# A nanobody against a Pantoea HNH endonuclease

The target is an HNH endonuclease from Pantoea.

Target sequence: MFYSKLKRQKSYEKKKDGSYYAYNHYKEAIIQDCLESCVYCDVHYREHAFEGMQLDHFRPQDYFKEHINNPENLVLSCPKCNRLKSNHWPGDKKDFNKPSHDGVIGFIDPFVEDIQEYYCVDSKGFLQALKEPAPYVIEILDLNRPSRIKVRQLRIIRSLLSKALKDIDNRVDFSI

Starting nanobody, numbered sequentially: EVQLVESGGGLVQAGGSLRLSCVASGITIAFTILAWYRQPPGNERDWVATINEDQTYRADSVKGRFTVSRDNAKNTLYLQMNSLEPEDTATYYCWDTGRRIWGQGTLVTVSS

This is the structural model for those sequences.
């Protein structure tokens, strides 16, 4: 199960001259906006806390230097997804306002679109594409790597156990 | 060898209905995520619908009018299209999302 469409906070803190602080200033705000999870693989901070989480420039800073400190270009990423994404950007490398994908390849902006429209998780814990550009993203970010399949399998098991405990509780006659 | 073969396209009046079929070989449709796409003349392809083991997903533009289903015994995916509009005119493709395999397409023309 992937997260639903994310929301950025209404505004981000600015200096007196109207410019943004250095991007690391916004880390706590971005953690909250991304629900403490990697926007690419959906791993939660608690499920992968020993590796930590990183701020990622959704539109790579190599191409969008004027947006390095723009918090609307920041997302939360696990280290592996950040490293695999690197500066991959199949779209326009000059115009910040162009879409992040063309409906075939590119990255899905979690604050613009509902990620659940692109992915589902099967009973074996594999992330499956529902429409493009999800196959591109799954491949480039190796989203079915063993560590992530394991996280999804554990979520499935926990969900089944929680349901089973509820079913037992509802069916047992508790005479005190 | 995986193959997807669409059929059932044709000319239909606005307000009418058509059912498209996609016969699969080399895969078991019951365990495969399949999608319908369409490409209007002179335009880019658009996602229409996807079916997995549990549920179906549809684009907002076809919600309430199109239904995706399958017949596992015939290894066939269906697209039931109702209340057709001229803007539904397109070549319709069956697509295996995981293998990235496309069918040859079937043309649907909706006359006003």
């Amino acid at each position: 199960m992937f997260y639903s469409k994310l929301k950025r906070q209404k505004s981000y803190e600015k200096k007196k001259d109207g410019s943004y602080y250095a991007y690391n200033h916004y880390k706590e705000a971005i953690i909250q906006d991304c629900l403490e999870s990697c926007v690419y693989c959906d791993v939660h901070y608690r499920e992968h806390a020993f590796e930590g989480m990183q701020l990622d420039h959704f539109r790579p800073q190599d191409y969008f230097k004027e947006h390095i400190n723009n918090p609307e270009n920041l997302v939360l990423s696990c280290p592996k997804c950040n490293r695999l994404k690197s500066n991959h950007w199949p779209g326009d490398k000059k115009d910040f306002n162009k879409p992040s994908h063309d409906g075939v390849i590119g990255f899905i902006d979690p604050f613009v679109e509902d990620i659940q429209e692109y992915y589902c998780v099967d009973s074996k814990g594999f992330l499956q594409a529902l429409k493009e550009p999800a196959p591109y993203v799954i491949e480039i970010l190796d989203l079915n790597r063993p560590s992530r399949i394991k996280v999804r399998q554990l979520r499935i098991i926990r969900s089944l156990l929680s349901k089973a405990l509820k079913d037992i509780d509802n069916r047992v006659d508790f005479s005190i | 060898e995986v193959q997807l073969v669409e059929s059932g396209g044709g000319l239909v009046q606005a307000g009418g209905s058509l059912r498209l079929s996609c016969v699969a070989s080399g895969i078991t449709i019951a365990f495969t995520i399949l999608a319908w796409y369409r490409q209007p003349p002179g335009n880019e392809r658009d996602w229409v619908a996807t079916i997995n083991e549990d549920q179906t997903y549809r684009a907002d533009s076809v919600k309430g009018r199109f239904t995706v289903s399958r017949d596992n015994a015939k290894n066939t995916l269906y697209l039931q299209m109702n209340s057709l509009e001229p803007e539904d005119t397109a070549t319709y493709y069956c697509w295996d999302t995981g293998r990235r395999i496309w069918g040859q397409g079937t043309l649907v023309t909706v006359s006003s």

All structures and outcomes here are computed, so each verdict rests on a prediction rather than an assay.

## CDR3 and the target helix

The prediction for R100W is impaired binding relative to the starting design, our first reference. The binder's Arg100, in CDR3, rests against the target's Pro135, hydrogen-bonds to its backbone and forms a salt bridge with Glu139. Tryptophan keeps only the proline packing, and a larger nonpolar surface seems a poor trade for the two polar interactions.

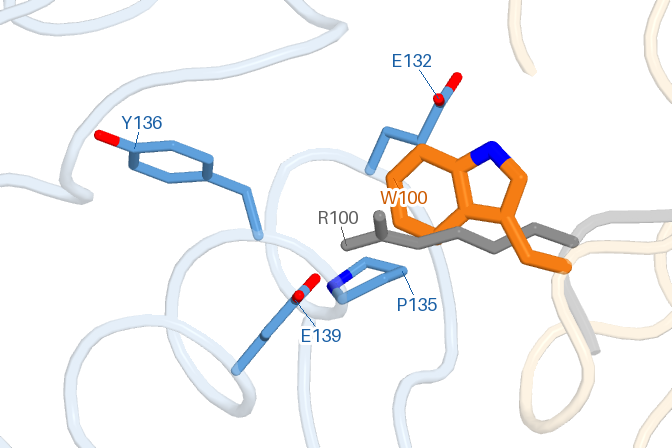
R100W near Glu132, Pro135, Tyr136 and Glu139, with the old side chain gray, the new one orange and target residues blue. In every panel, a dashed line is a polar contact in that particular model; some don't hold up in repeat predictions, and the text doesn't count them.

## CDR2 beside Leu130

Applied to the reference, T50H is predicted to disfavor binding strongly. The binder's Thr50 lies against the target's Leu130 and hydrogen-bonds to its backbone. With histidine the complex cannot be modelled reliably, perhaps because a ring will not fit so close to the target's main chain.

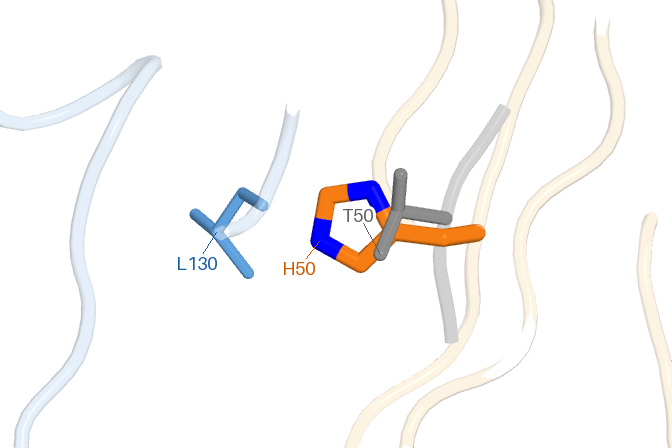
T50H laid onto the earlier design's pose, beside Leu130.

The T50Y design is expected to perform far worse than the reference. Tyrosine offers a hydroxyl, as threonine does, but at the end of a long, rigid side chain. Again no dependable binding mode emerges, which suggests that the Leu130 contact needs a compact residue.

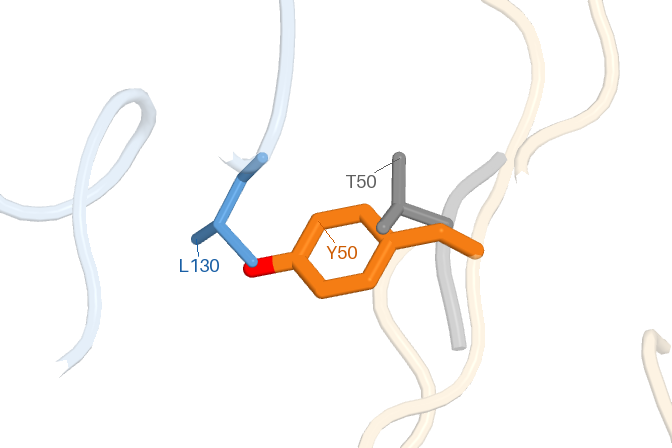
T50Y laid onto the earlier design's pose, next to Leu130.

## Around Gln128 and Ala129

For I33A/Y57F, the model gives improved binding, and this design becomes the reference. In CDR1, Ala33 touches the target's Gln128 as isoleucine did, while in CDR2, Phe57 keeps tyrosine's contact with Leu130. The gains lie elsewhere, in new hydrogen bonds from the binder's Trp47 to the Leu130 backbone, Asn52 to Gln128, and Glu53 to the Ser123 backbone. Trimming the side chains may let the surfaces settle closer, though neither mutation can be credited alone.

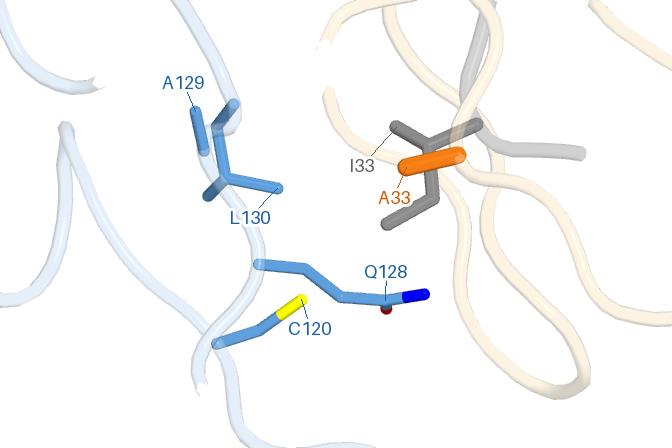
I33A among the target's Cys120, Gln128, Ala129 and Leu130.

A33T, made on this new reference, strongly disfavors predicted binding. Where alanine sat against the target's Gln128, threonine only grazes Gln128 and Ala129, and the binder's Asn52 and Glu53 lose their newly gained hydrogen bonds. A polar, branched residue here may disturb how CDR2 sits.

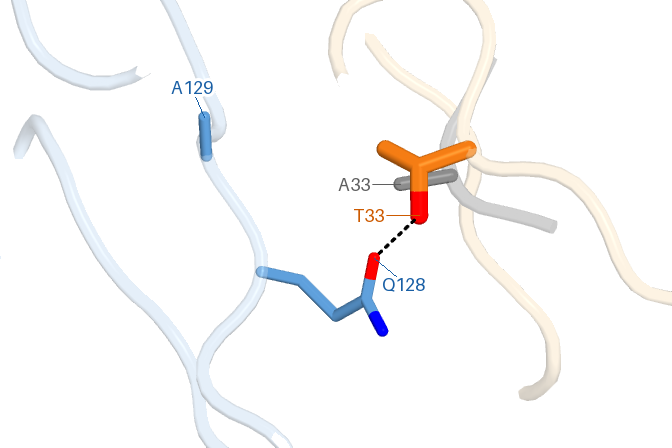
A33T beside the target's Gln128 and Ala129.

The T97Y design is computed to fall far below the reference. The binder's Thr97, in CDR3, nestles against the target's Ala129 and hydrogen-bonds to its backbone. Tyrosine leaves the docking uncertain, plausibly because its ring has no room there.

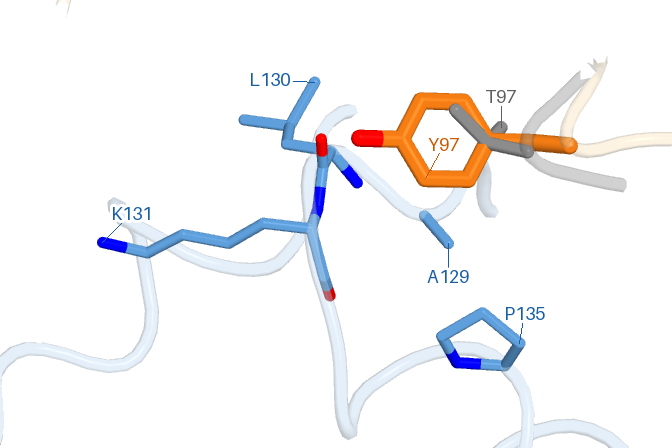
T97Y laid onto the earlier design's pose, with Ala129, Lys131 and Pro135 nearby.

With F31R, modelled binding is essentially unaltered, and the reference stays. The binder's Phe31, in CDR1, only brushes the target's Gln128, so there is little to lose. Arginine brings its positive charge near the target's Lys124 without evident cost, as might be expected at the rim of an interface.

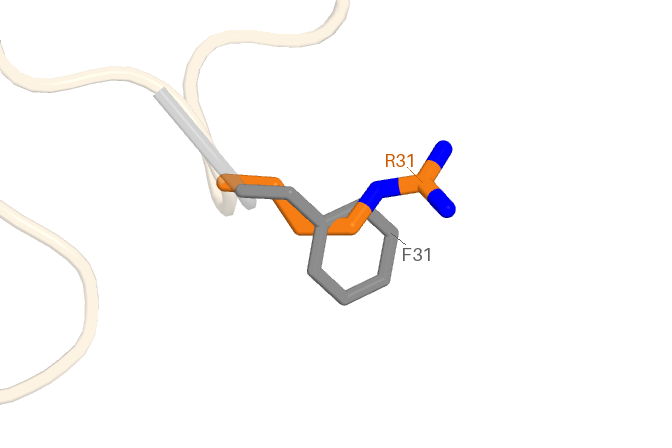
F31R, with no target residue close enough to be drawn.

Applied to the reference, T97I is predicted to weaken binding severely. Isoleucine is branched like threonine, but larger and without a hydroxyl. The model can no longer place the binder with confidence, so even modest nonpolar bulk seems unsuited to the backbone contact at the target's Ala129.

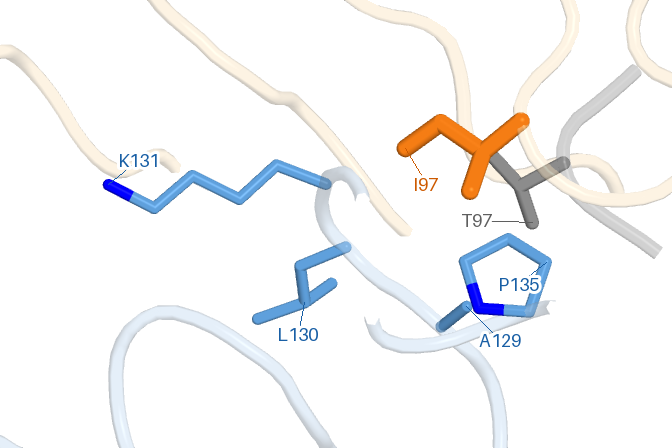
T97I near the target's Ala129, Leu130, Lys131 and Pro135.

## CDR2 and the neighbouring loops

The E53Y design is expected to bind far less well than the reference. The binder's Glu53 hydrogen-bonds to both the backbone and side chain of the target's Ser123, despite lying near the like-charged Asp122. Tyrosine removes that charge but yields no trustworthy complex, suggesting that the hydrogen bonds outweigh any repulsion.

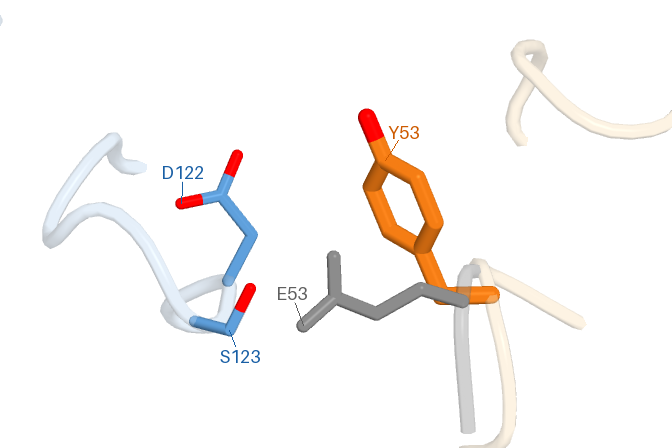
E53Y beside the target's Asp122 and Ser123.

The prediction for F31I is about the same binding, so Phe31 stays. Isoleucine skims the target's Gln128 just as phenylalanine does. With aromatic, charged and aliphatic residues all faring alike, this binder position appears to contribute little.

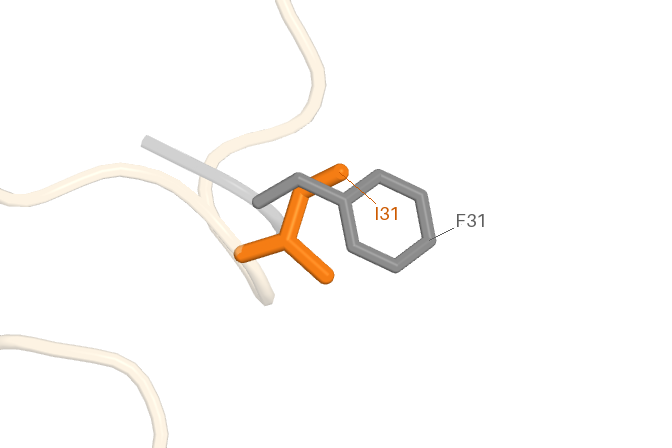
F31I, with no target residue within drawing range.

Together, N52Y/R100K heavily disfavor binding in the model. In the reference, the binder's Asn52 hydrogen-bonds to the target's Gln128, and Arg100 engages Pro135 and Glu139. The double mutant has no reliable placement. Tyrosine may crowd the CDR2 site, or lysine may keep the charge without arginine's geometry, but this design cannot separate the two.

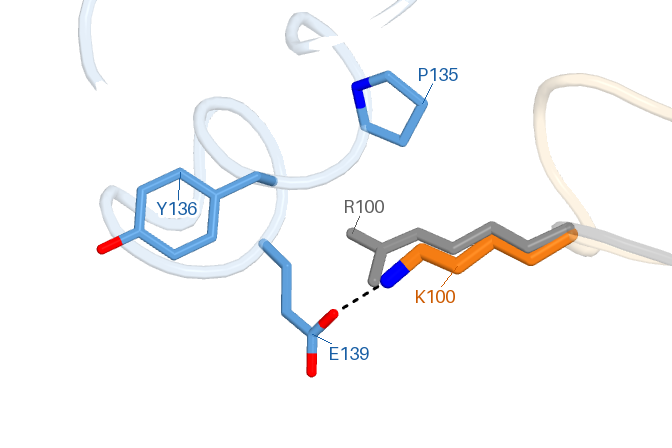
R100K near the target's Pro135, Tyr136 and Glu139.

## The target stretch from Cys120 to Leu130

The F57W design is predicted to outperform the reference and takes its place. The binder's Phe57 contacts only the target's Leu130, whereas tryptophan also reaches Cys120. The broader indole ring probably helps by covering both of these hydrophobic side chains at once.

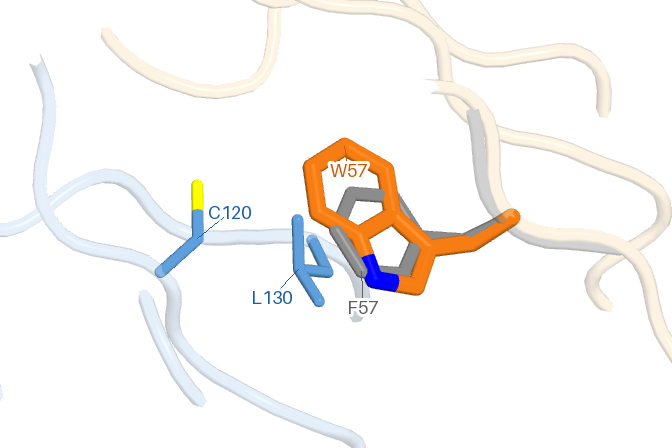
F57W with the target's Cys120 and Leu130.

For A33S, the computed result is greatly impaired binding. Serine adds just a hydroxyl to the alanine facing the target's Gln128, yet the predicted pose becomes unreliable. Threonine also fared badly, while the larger isoleucine was accommodated in the starting design, so polarity is a likelier cause than size alone.

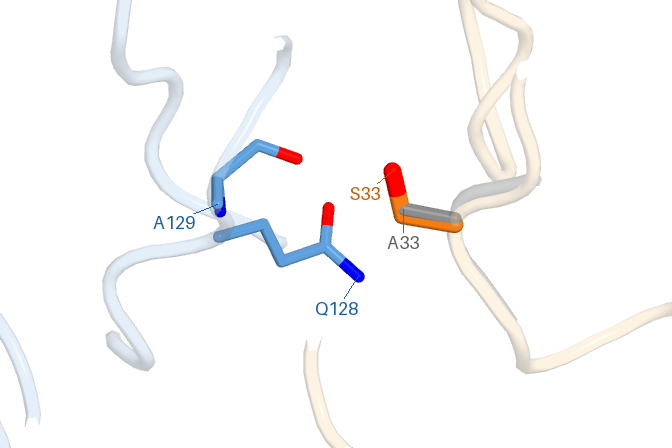
A33S laid onto the earlier design's pose, near Gln128 and Ala129.

Applied to the reference, N52L favors predicted binding and is carried forward. The binder gives up Asn52's hydrogen bond to the target's Gln128, and leucine instead fits against Cys120, Asp122 and Gln128. The binder's Glu53 gains close contact with Asp122 and Ser123, while Ala33 loses its hold on Gln128. Broader packing across these strand residues appears to be worth more than the hydrogen bond.

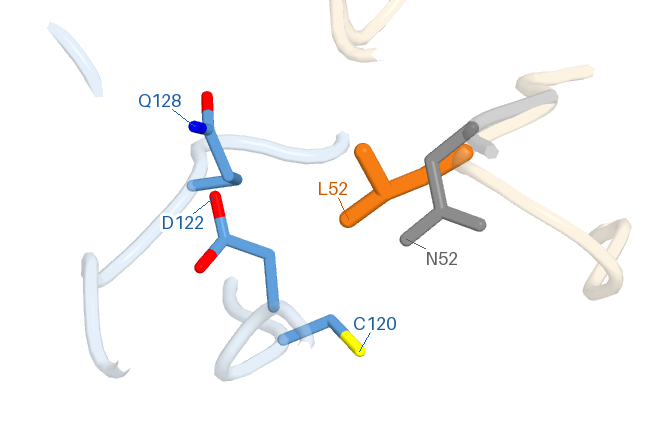
N52L among the target's Cys120, Asp122 and Gln128.

The T97S design is modelled on a par with the reference, which keeps Thr97. Serine preserves both the contact with the target's Ala129 and the hydrogen bond to its backbone, although the binder's Arg100 loses its bond to the Pro135 backbone. Set beside tyrosine and isoleucine, this points to a need for a small hydroxyl-bearing residue, with threonine's methyl optional.

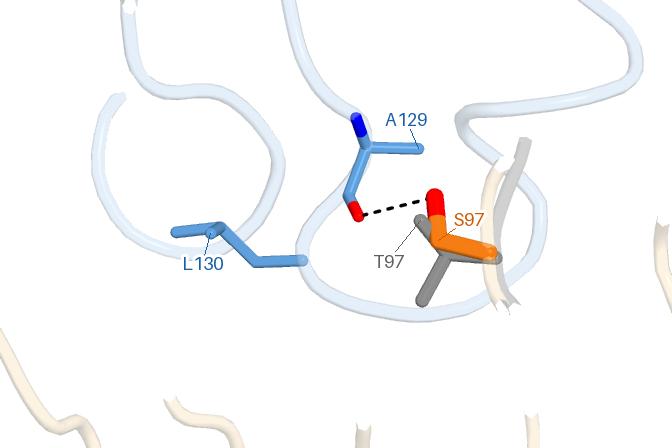
T97S beside the target's Ala129 and Leu130.

The prediction for E53R is sharply impaired binding. Reversing the charge might seem to suit the target's Asp122, but it replaces a glutamate that fits against Asp122 and Ser123 and hydrogen-bonds to the serine. As with tyrosine, no convincing complex forms. Neither replacement offers a carboxylate to accept those bonds, which may be the common cause.

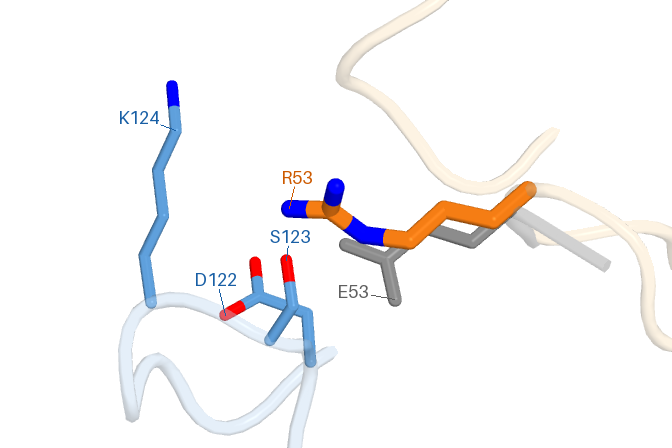
E53R laid onto the earlier design's pose, near Asp122, Ser123 and Lys124.

## What this target wants

The best design overall carries I33A/N52L/Y57W relative to the start. It is predicted to bind far better than the starting nanobody, with a confidently modelled interface.

Final sequence: EVQLVESGGGLVQAGGSLRLSCVASGITIAFTALAWYRQPPGNERDWVATILEDQTWRADSVKGRFTVSRDNAKNTLYLQMNSLEPEDTATYYCWDTGRRIWGQGTLVTVSS

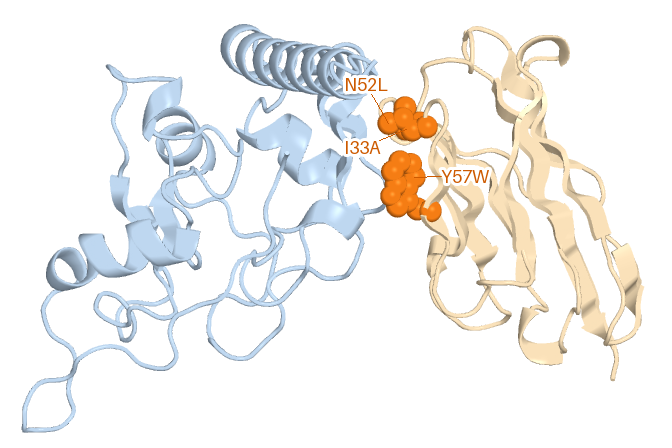
The whole final complex, with the target pale blue, the binder pale orange and side chains that differ from the start as orange spheres.

The predictions favor a binder that follows the target's backbone from Ala129 to Glu132. Small hydroxyl-bearing residues suit the close approaches: threonine at binder position 50, and threonine or serine at 97. The binder's Tyr37 and Trp47 add backbone hydrogen bonds, and Trp95 covers Lys131, Glu132 and Pro135, though none of these three was varied.

Added hydrophobic surface is favored around the target's Cys120, with leucine at binder position 52 and tryptophan at 57. On either flank, the preferred partners are Glu53 for the target's Ser123 and Arg100 for its Pro135 and Glu139. Alanine is the favored choice at binder position 33, while 31 tolerates varied side chains.

The predictions argue against rings at 50, bulk at 97, a hydroxyl at 33 and tryptophan in place of Arg100. They also favor leaving Glu53 alone, however awkward its charge looks beside the target's Asp122.